# Nanobody mutations against a clostridial XRE-family regulator

The target is an XRE-family transcriptional regulator from Clostridia.

Target sequence: MKNKLKEIRKSLNMTGVELAKKVGVSHSLIYMIEGGYRNPSMKLAKKIAKTLGKSLDEIFFDDICHETLLKSNETA

Starting nanobody, numbered sequentially rather than by an antibody scheme: QVQLQESGGGLVQAGGSLRLSCAASAASISDYLVGWYRQAPGKERAAAAAAGSEGRTRAADSVKGRFTISRDNAKNTVYLQMNSLKPEDTAVYYCAALQYGYYHWTYWGQGTQVTVSS

All structures and outcomes described here are computed predictions, and none has been checked by experiment.

1. The candidate L33I/A50L/E54A/Y103N is predicted to bind better than the starting design and becomes the baseline. In CDR2, A50 only grazes target F61 and C65, whereas leucine packs against both and reaches target T68. Nearby, E54A gives up a hydrogen bond to target S55 but keeps its backbone bond to target D57. I33 in CDR1 still meets target F61 and I64, and N103 in CDR3 still meets target M1. Fuller hydrophobic packing by L50 is a plausible cause, although no mutation is isolated.

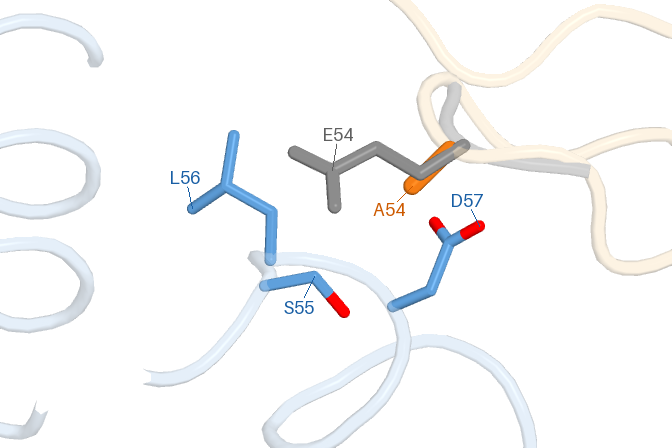
E54A with target S55, L56 and D57, showing the old side chain in gray, the new one in orange and target residues in blue. Here and below, any dashes link polar atoms that lie close in one sampled model; a bond that most other predictions lack is treated as absent in the text.

2. G52Y, in CDR2, is expected to reduce affinity sharply. The glycine lies just within reach of target D57 and F61, and with tyrosine there the complex can no longer be modelled reliably. There is probably too little room for a ring.

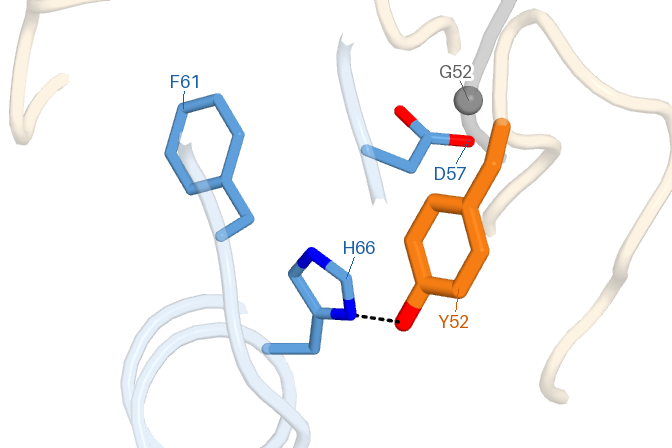
G52Y with target D57, F61 and H66.

3. T106S, in CDR3, is expected to enhance affinity and is carried forward. Neither threonine nor serine makes lasting contact with the target. Binder L98 picks up packing against target I64, also seen in the starting design, but the contacts offer no direct explanation for the gain.

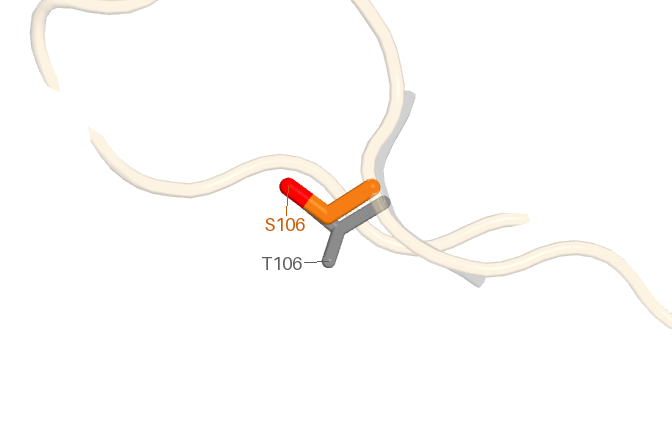
T106S, with no target residue close enough to draw.

4. With L50I/S53L/R58L/Y100E, the nanobody is predicted to bind far worse. In the baseline, L50 and R58 of CDR2 cover target F61 and C65, the S53 backbone bonds to target D57, and Y100 of CDR3 lies against target L56, D57 and F60. The candidate has no dependable binding mode. A glutamate near target D57 could be repelled, but the other mutations may also contribute.

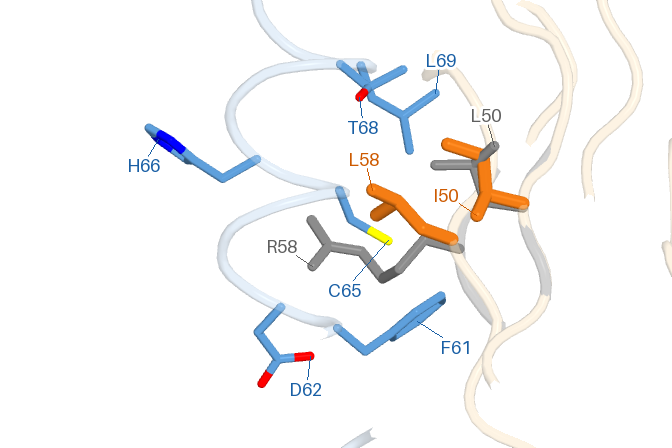
L50I and R58L laid onto the baseline pose, near target F61, C65, T68 and L69.

5. L98Y, in CDR3, is expected to make a much stronger binder and joins the baseline. Tyrosine packs against target I64 as leucine did, and the differences appear further along the loop. Binder Y100 trades its contact with target L56 and its hydrogen bond to target D57 for packing against target S41, M42 and A45, while binder Q99 leaves target M42. The larger ring may therefore act indirectly, by reseating CDR3.

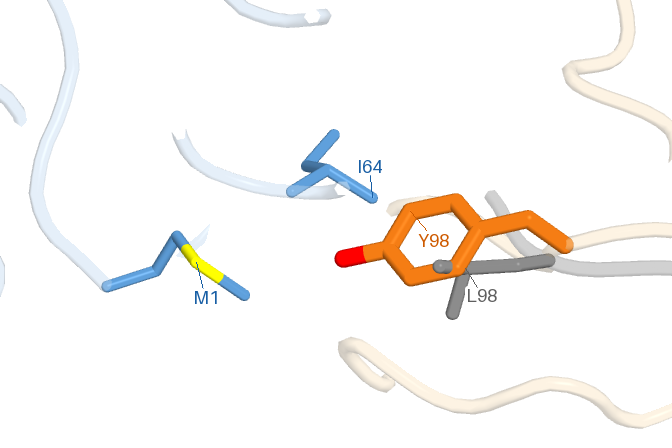
L98Y with target M1 and I64.

6. The combination L50Y/G52T/A54W/N103L is predicted to bind far worse, and its placement on the target is uncertain. It enlarges three CDR2 residues that sit around target D57 and F61, and removes the CDR3 amide beside target M1 and N39. Crowding in CDR2 would be consistent with the result for G52Y.

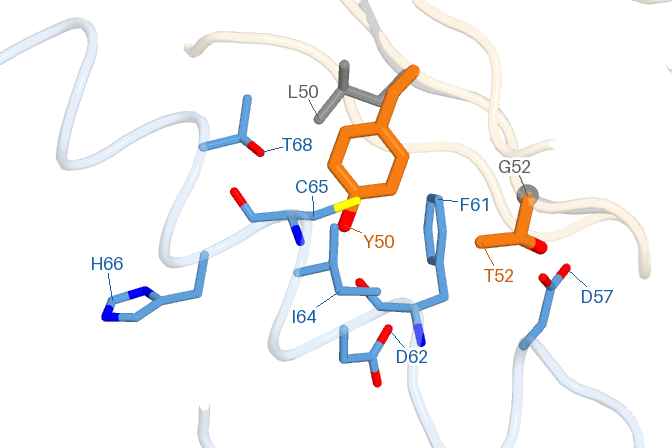
L50Y and G52T laid onto the baseline pose, near target D57, F61, C65 and T68.

7. For L50Y/A54E/R58K/G101D, a large loss of affinity is expected, and no trustworthy complex emerges. Glutamate at position 54 was compatible with the starting pose, and lysine preserves the charge of R58. Suspicion thus falls more on Y50, which may crowd target F61 and C65, and on D101, which replaces a CDR3 glycine whose backbone bonds to that of target P40.

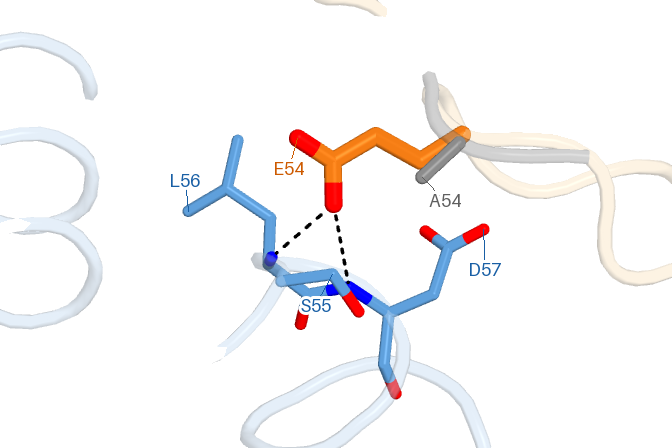
A54E with target S55, L56 and D57.

8. Y100F leaves predicted affinity about the same, so the baseline keeps tyrosine. Either ring at this CDR3 position rests against target S41, M42, A45, F60 and I64. The hydroxyl appears dispensable on this largely nonpolar surface, in keeping with the earlier loss of the hydrogen bond to target D57.

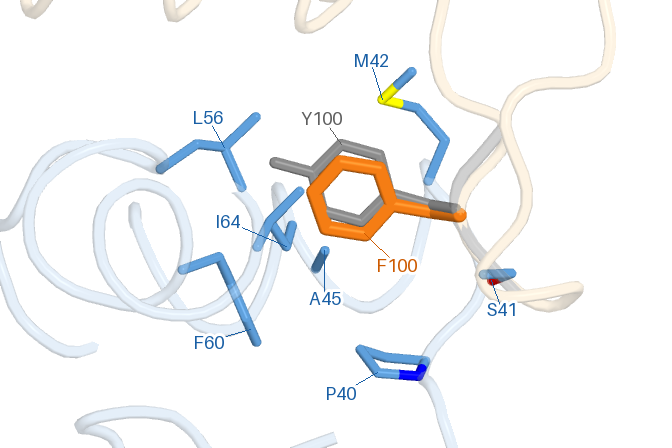
Y100F among target S41, M42, A45, F60 and I64.

9. L50N is expected to give a much weaker binder. Asparagine still meets target F61 and C65 but no longer reaches target T68. The nanobody shifts, separating binder Y32 from target M42 and breaking the backbone bond from framework A47 to target S72. Since the two side chains are similar in size, the likely problem is a polar amide buried against a hydrophobic patch.

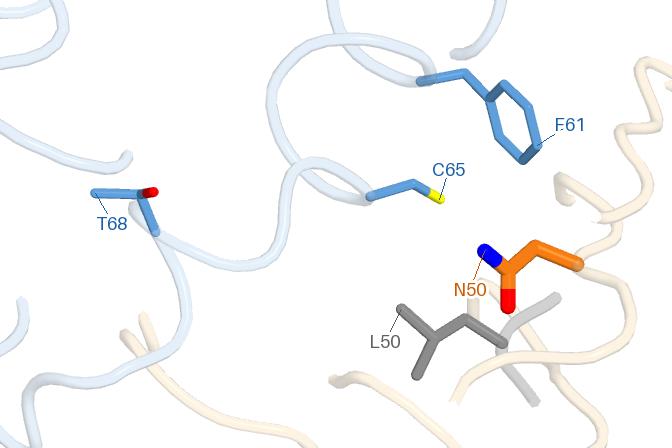
L50N with target F61, C65 and T68.

10. The candidate Y32N/A54M/R58K/N103D is predicted to bind worse. In CDR1, N32 only brushes target M42, against which tyrosine packed. K58 keeps the arginine's contacts, M54 adds packing against target S55, and D103 gains a hydrogen bond to target N39. Loss of the aromatic ring may outweigh these additions, though the four effects cannot be separated.

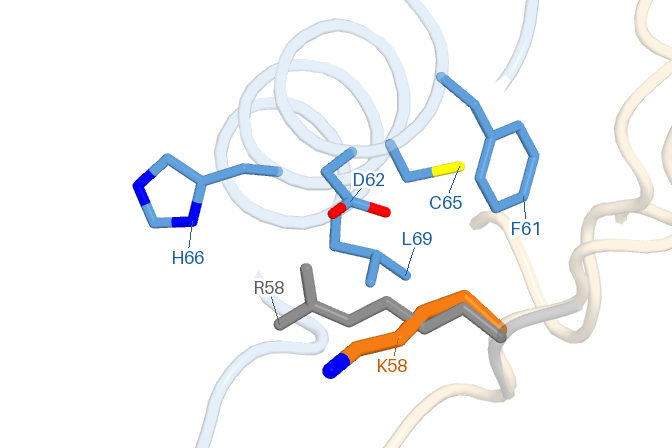
R58K with target F61, D62, C65, H66 and L69.

11. L50M/G52F/Y98E/Y100I is expected to reduce affinity greatly. No convincing bound structure is obtained, so the new contacts are unknown. CDR3 loses the rings that covered target M42, F60 and I64, with a charge replacing one, while position 52 again receives a bulky residue. Either change could plausibly disrupt the interface.

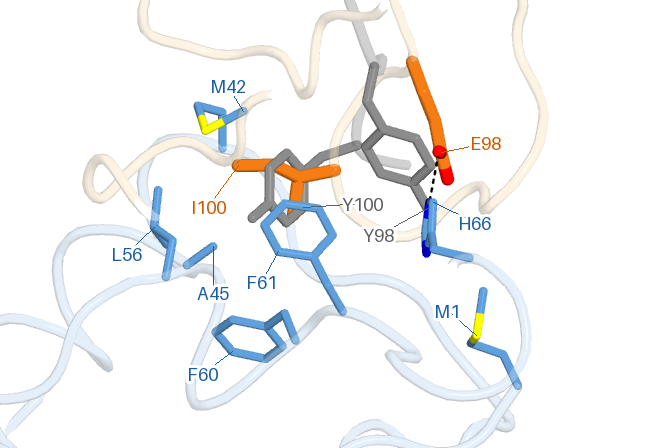
Y100I and Y98E with target residues including M1, M42, A45 and F60.

12. A nanobody carrying Y32W/G55Y/Y98F/W105L is predicted to bind far worse. Positions 32, 98 and 105 lose steady contact with target M42, I64 and T68, respectively, including the hydrogen bond from W105 in CDR3. Y55 lacks the glycine's backbone bond to target D57, and binder Y100 slips back toward target L56 and D57. The losses are too widespread to assign to one mutation.

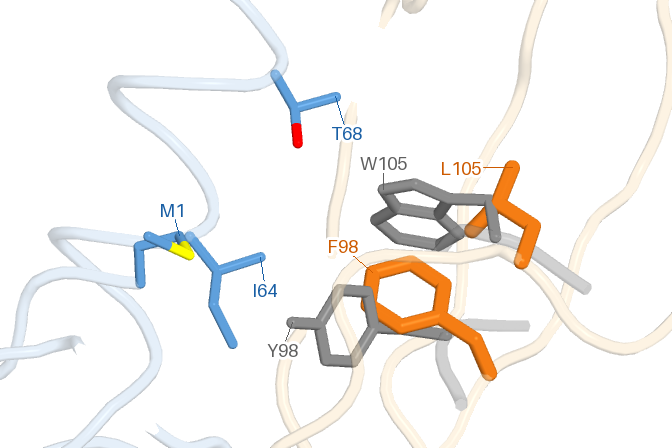
Y98F and W105L with target M1, I64 and T68.

13. L50Y/G52K/Y98W/W105T is expected to be a far weaker binder and cannot be placed on the target with confidence. It adds bulk where CDR2 approaches target F61, enlarges the ring beside target I64, and removes the indole that bonds to target T68. CDR2 crowding is again a reasonable but unproven explanation.

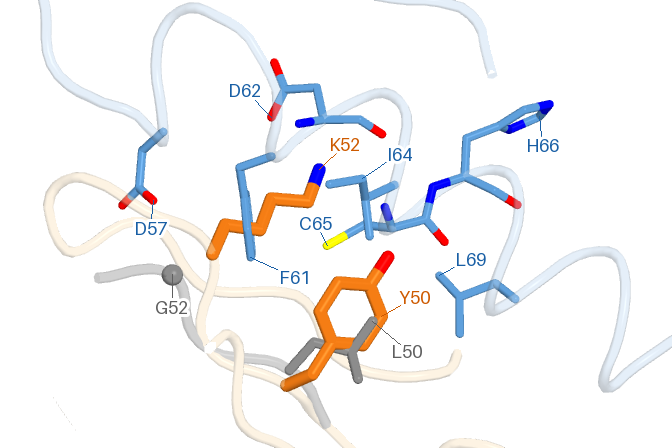
L50Y and G52K laid onto the baseline pose, near target D57, F61 and C65.

14. Y32F, in CDR1, is predicted to bind worse. Phenylalanine preserves the packing against target M42, and the only contact lost lies elsewhere, between binder N103 and target M1. The hydroxyl seems to matter more here than at position 100, although the contacts do not show why.

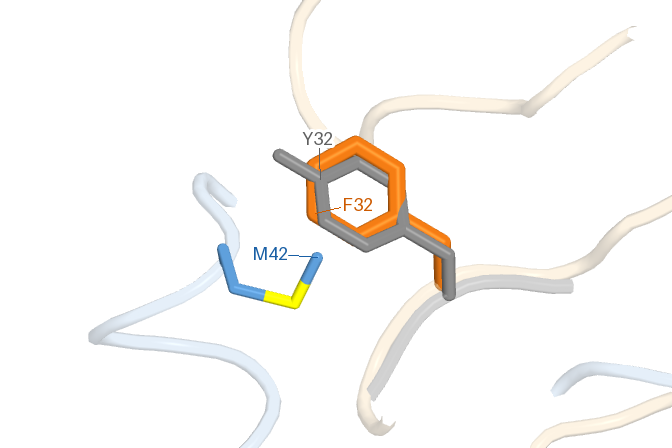
Y32F with target M42.

15. Together, G52S/A54S/Y100W/N103F are expected to reduce affinity substantially. Both serines hydrogen-bond to target D57, but the backbone bonds to it from binder positions 54, 55 and 56 disappear. In CDR3, W100 loses target S41 and A45, while F103 spreads onto target P40, F60 and I64. The new contacts may be poor substitutes for the original backbone grip on the aspartate.

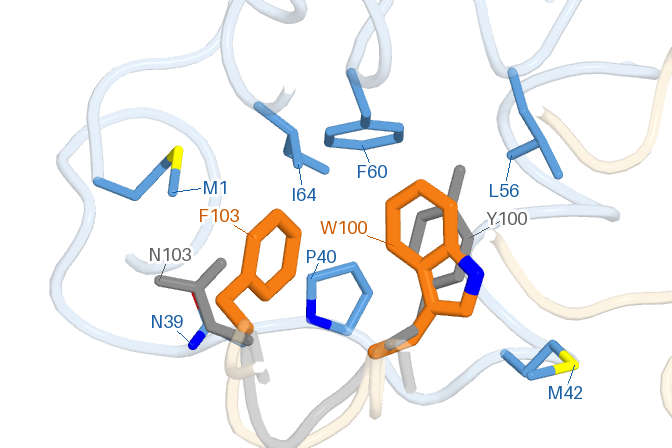
Y100W and N103F among target M1, N39, P40, M42, F60 and I64.

16. With R58L in CDR2, predicted binding is essentially unchanged, and the mutation is not kept. Leucine stays on target F61 but exchanges target C65 and L69 for H66. As the nanobody shifts, its L50 leaves target F61 and T68 for L70, and its Y37 and Y98 reach target L69. These gains and losses apparently balance.

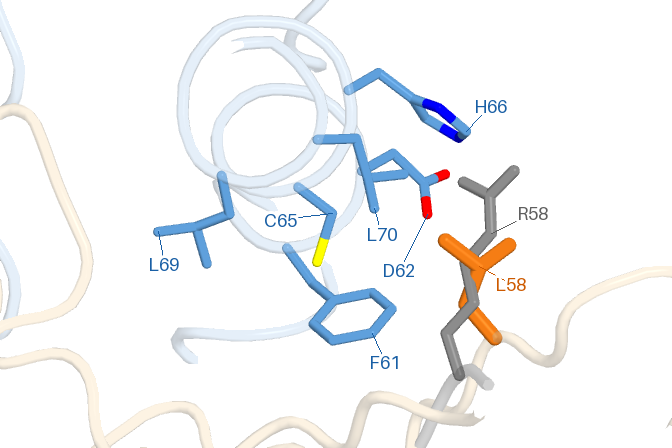
R58L with target F61, C65, H66, L69 and L70.

17. A51G, also in CDR2, is expected to have little effect on affinity, and alanine stays. Both residues merely skim target F61, suggesting that the methyl group contributes little. Binder Y100 loses contact with target I64 at no evident cost.

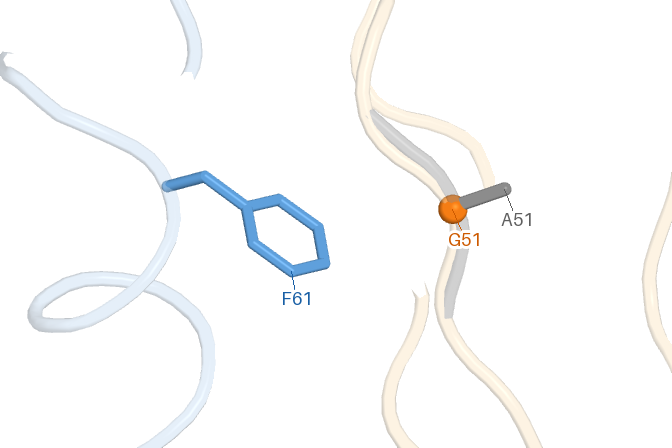
A51G with target F61.

The best design overall is candidate 5, which carries L33I/A50L/E54A/L98Y/Y103N/T106S and is predicted to bind far better than the starting nanobody, with a confidently modelled interface.

Final sequence: QVQLQESGGGLVQAGGSLRLSCAASAASISDYIVGWYRQAPGKERAAAALAGSAGRTRAADSVKGRFTISRDNAKNTVYLQMNSLKPEDTAVYYCAAYQYGYNHWSYWGQGTQVTVSS

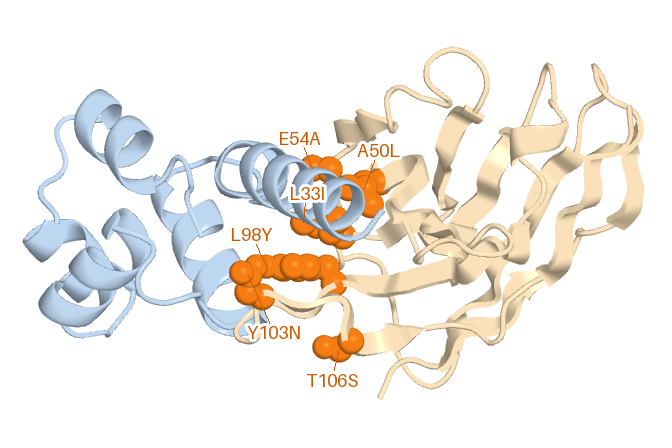
The final complex, with the target in pale blue, the binder in pale orange and side chains that differ from the start as orange spheres.

The predictions favor a binder that covers target F61, I64, C65 and T68 with well-fitting hydrophobic side chains: isoleucine at 33, leucine at 50, tyrosine at 98 and tryptophan at 105. Single mutations support L50 and Y98 most directly. Around target M42, they favor tyrosine at binder position 32 and either tyrosine or phenylalanine at 100. Serine is preferred to threonine at 106, for unclear reasons, and position 58 accepts arginine or leucine.

The favored designs also hold target D57 with the backbone of binder residues 53 to 56, next to a glycine at 52. Salt bridges from binder D31 to target K46 and from binder R56 to target D62 complete the interface, although neither binder residue was varied. The predictions argue against bulk at 52, a polar amide at 50, and combinations that disturb the CDR2 backbone bonds or strip the aromatic contacts of CDR1 and CDR3, even when new contacts form elsewhere.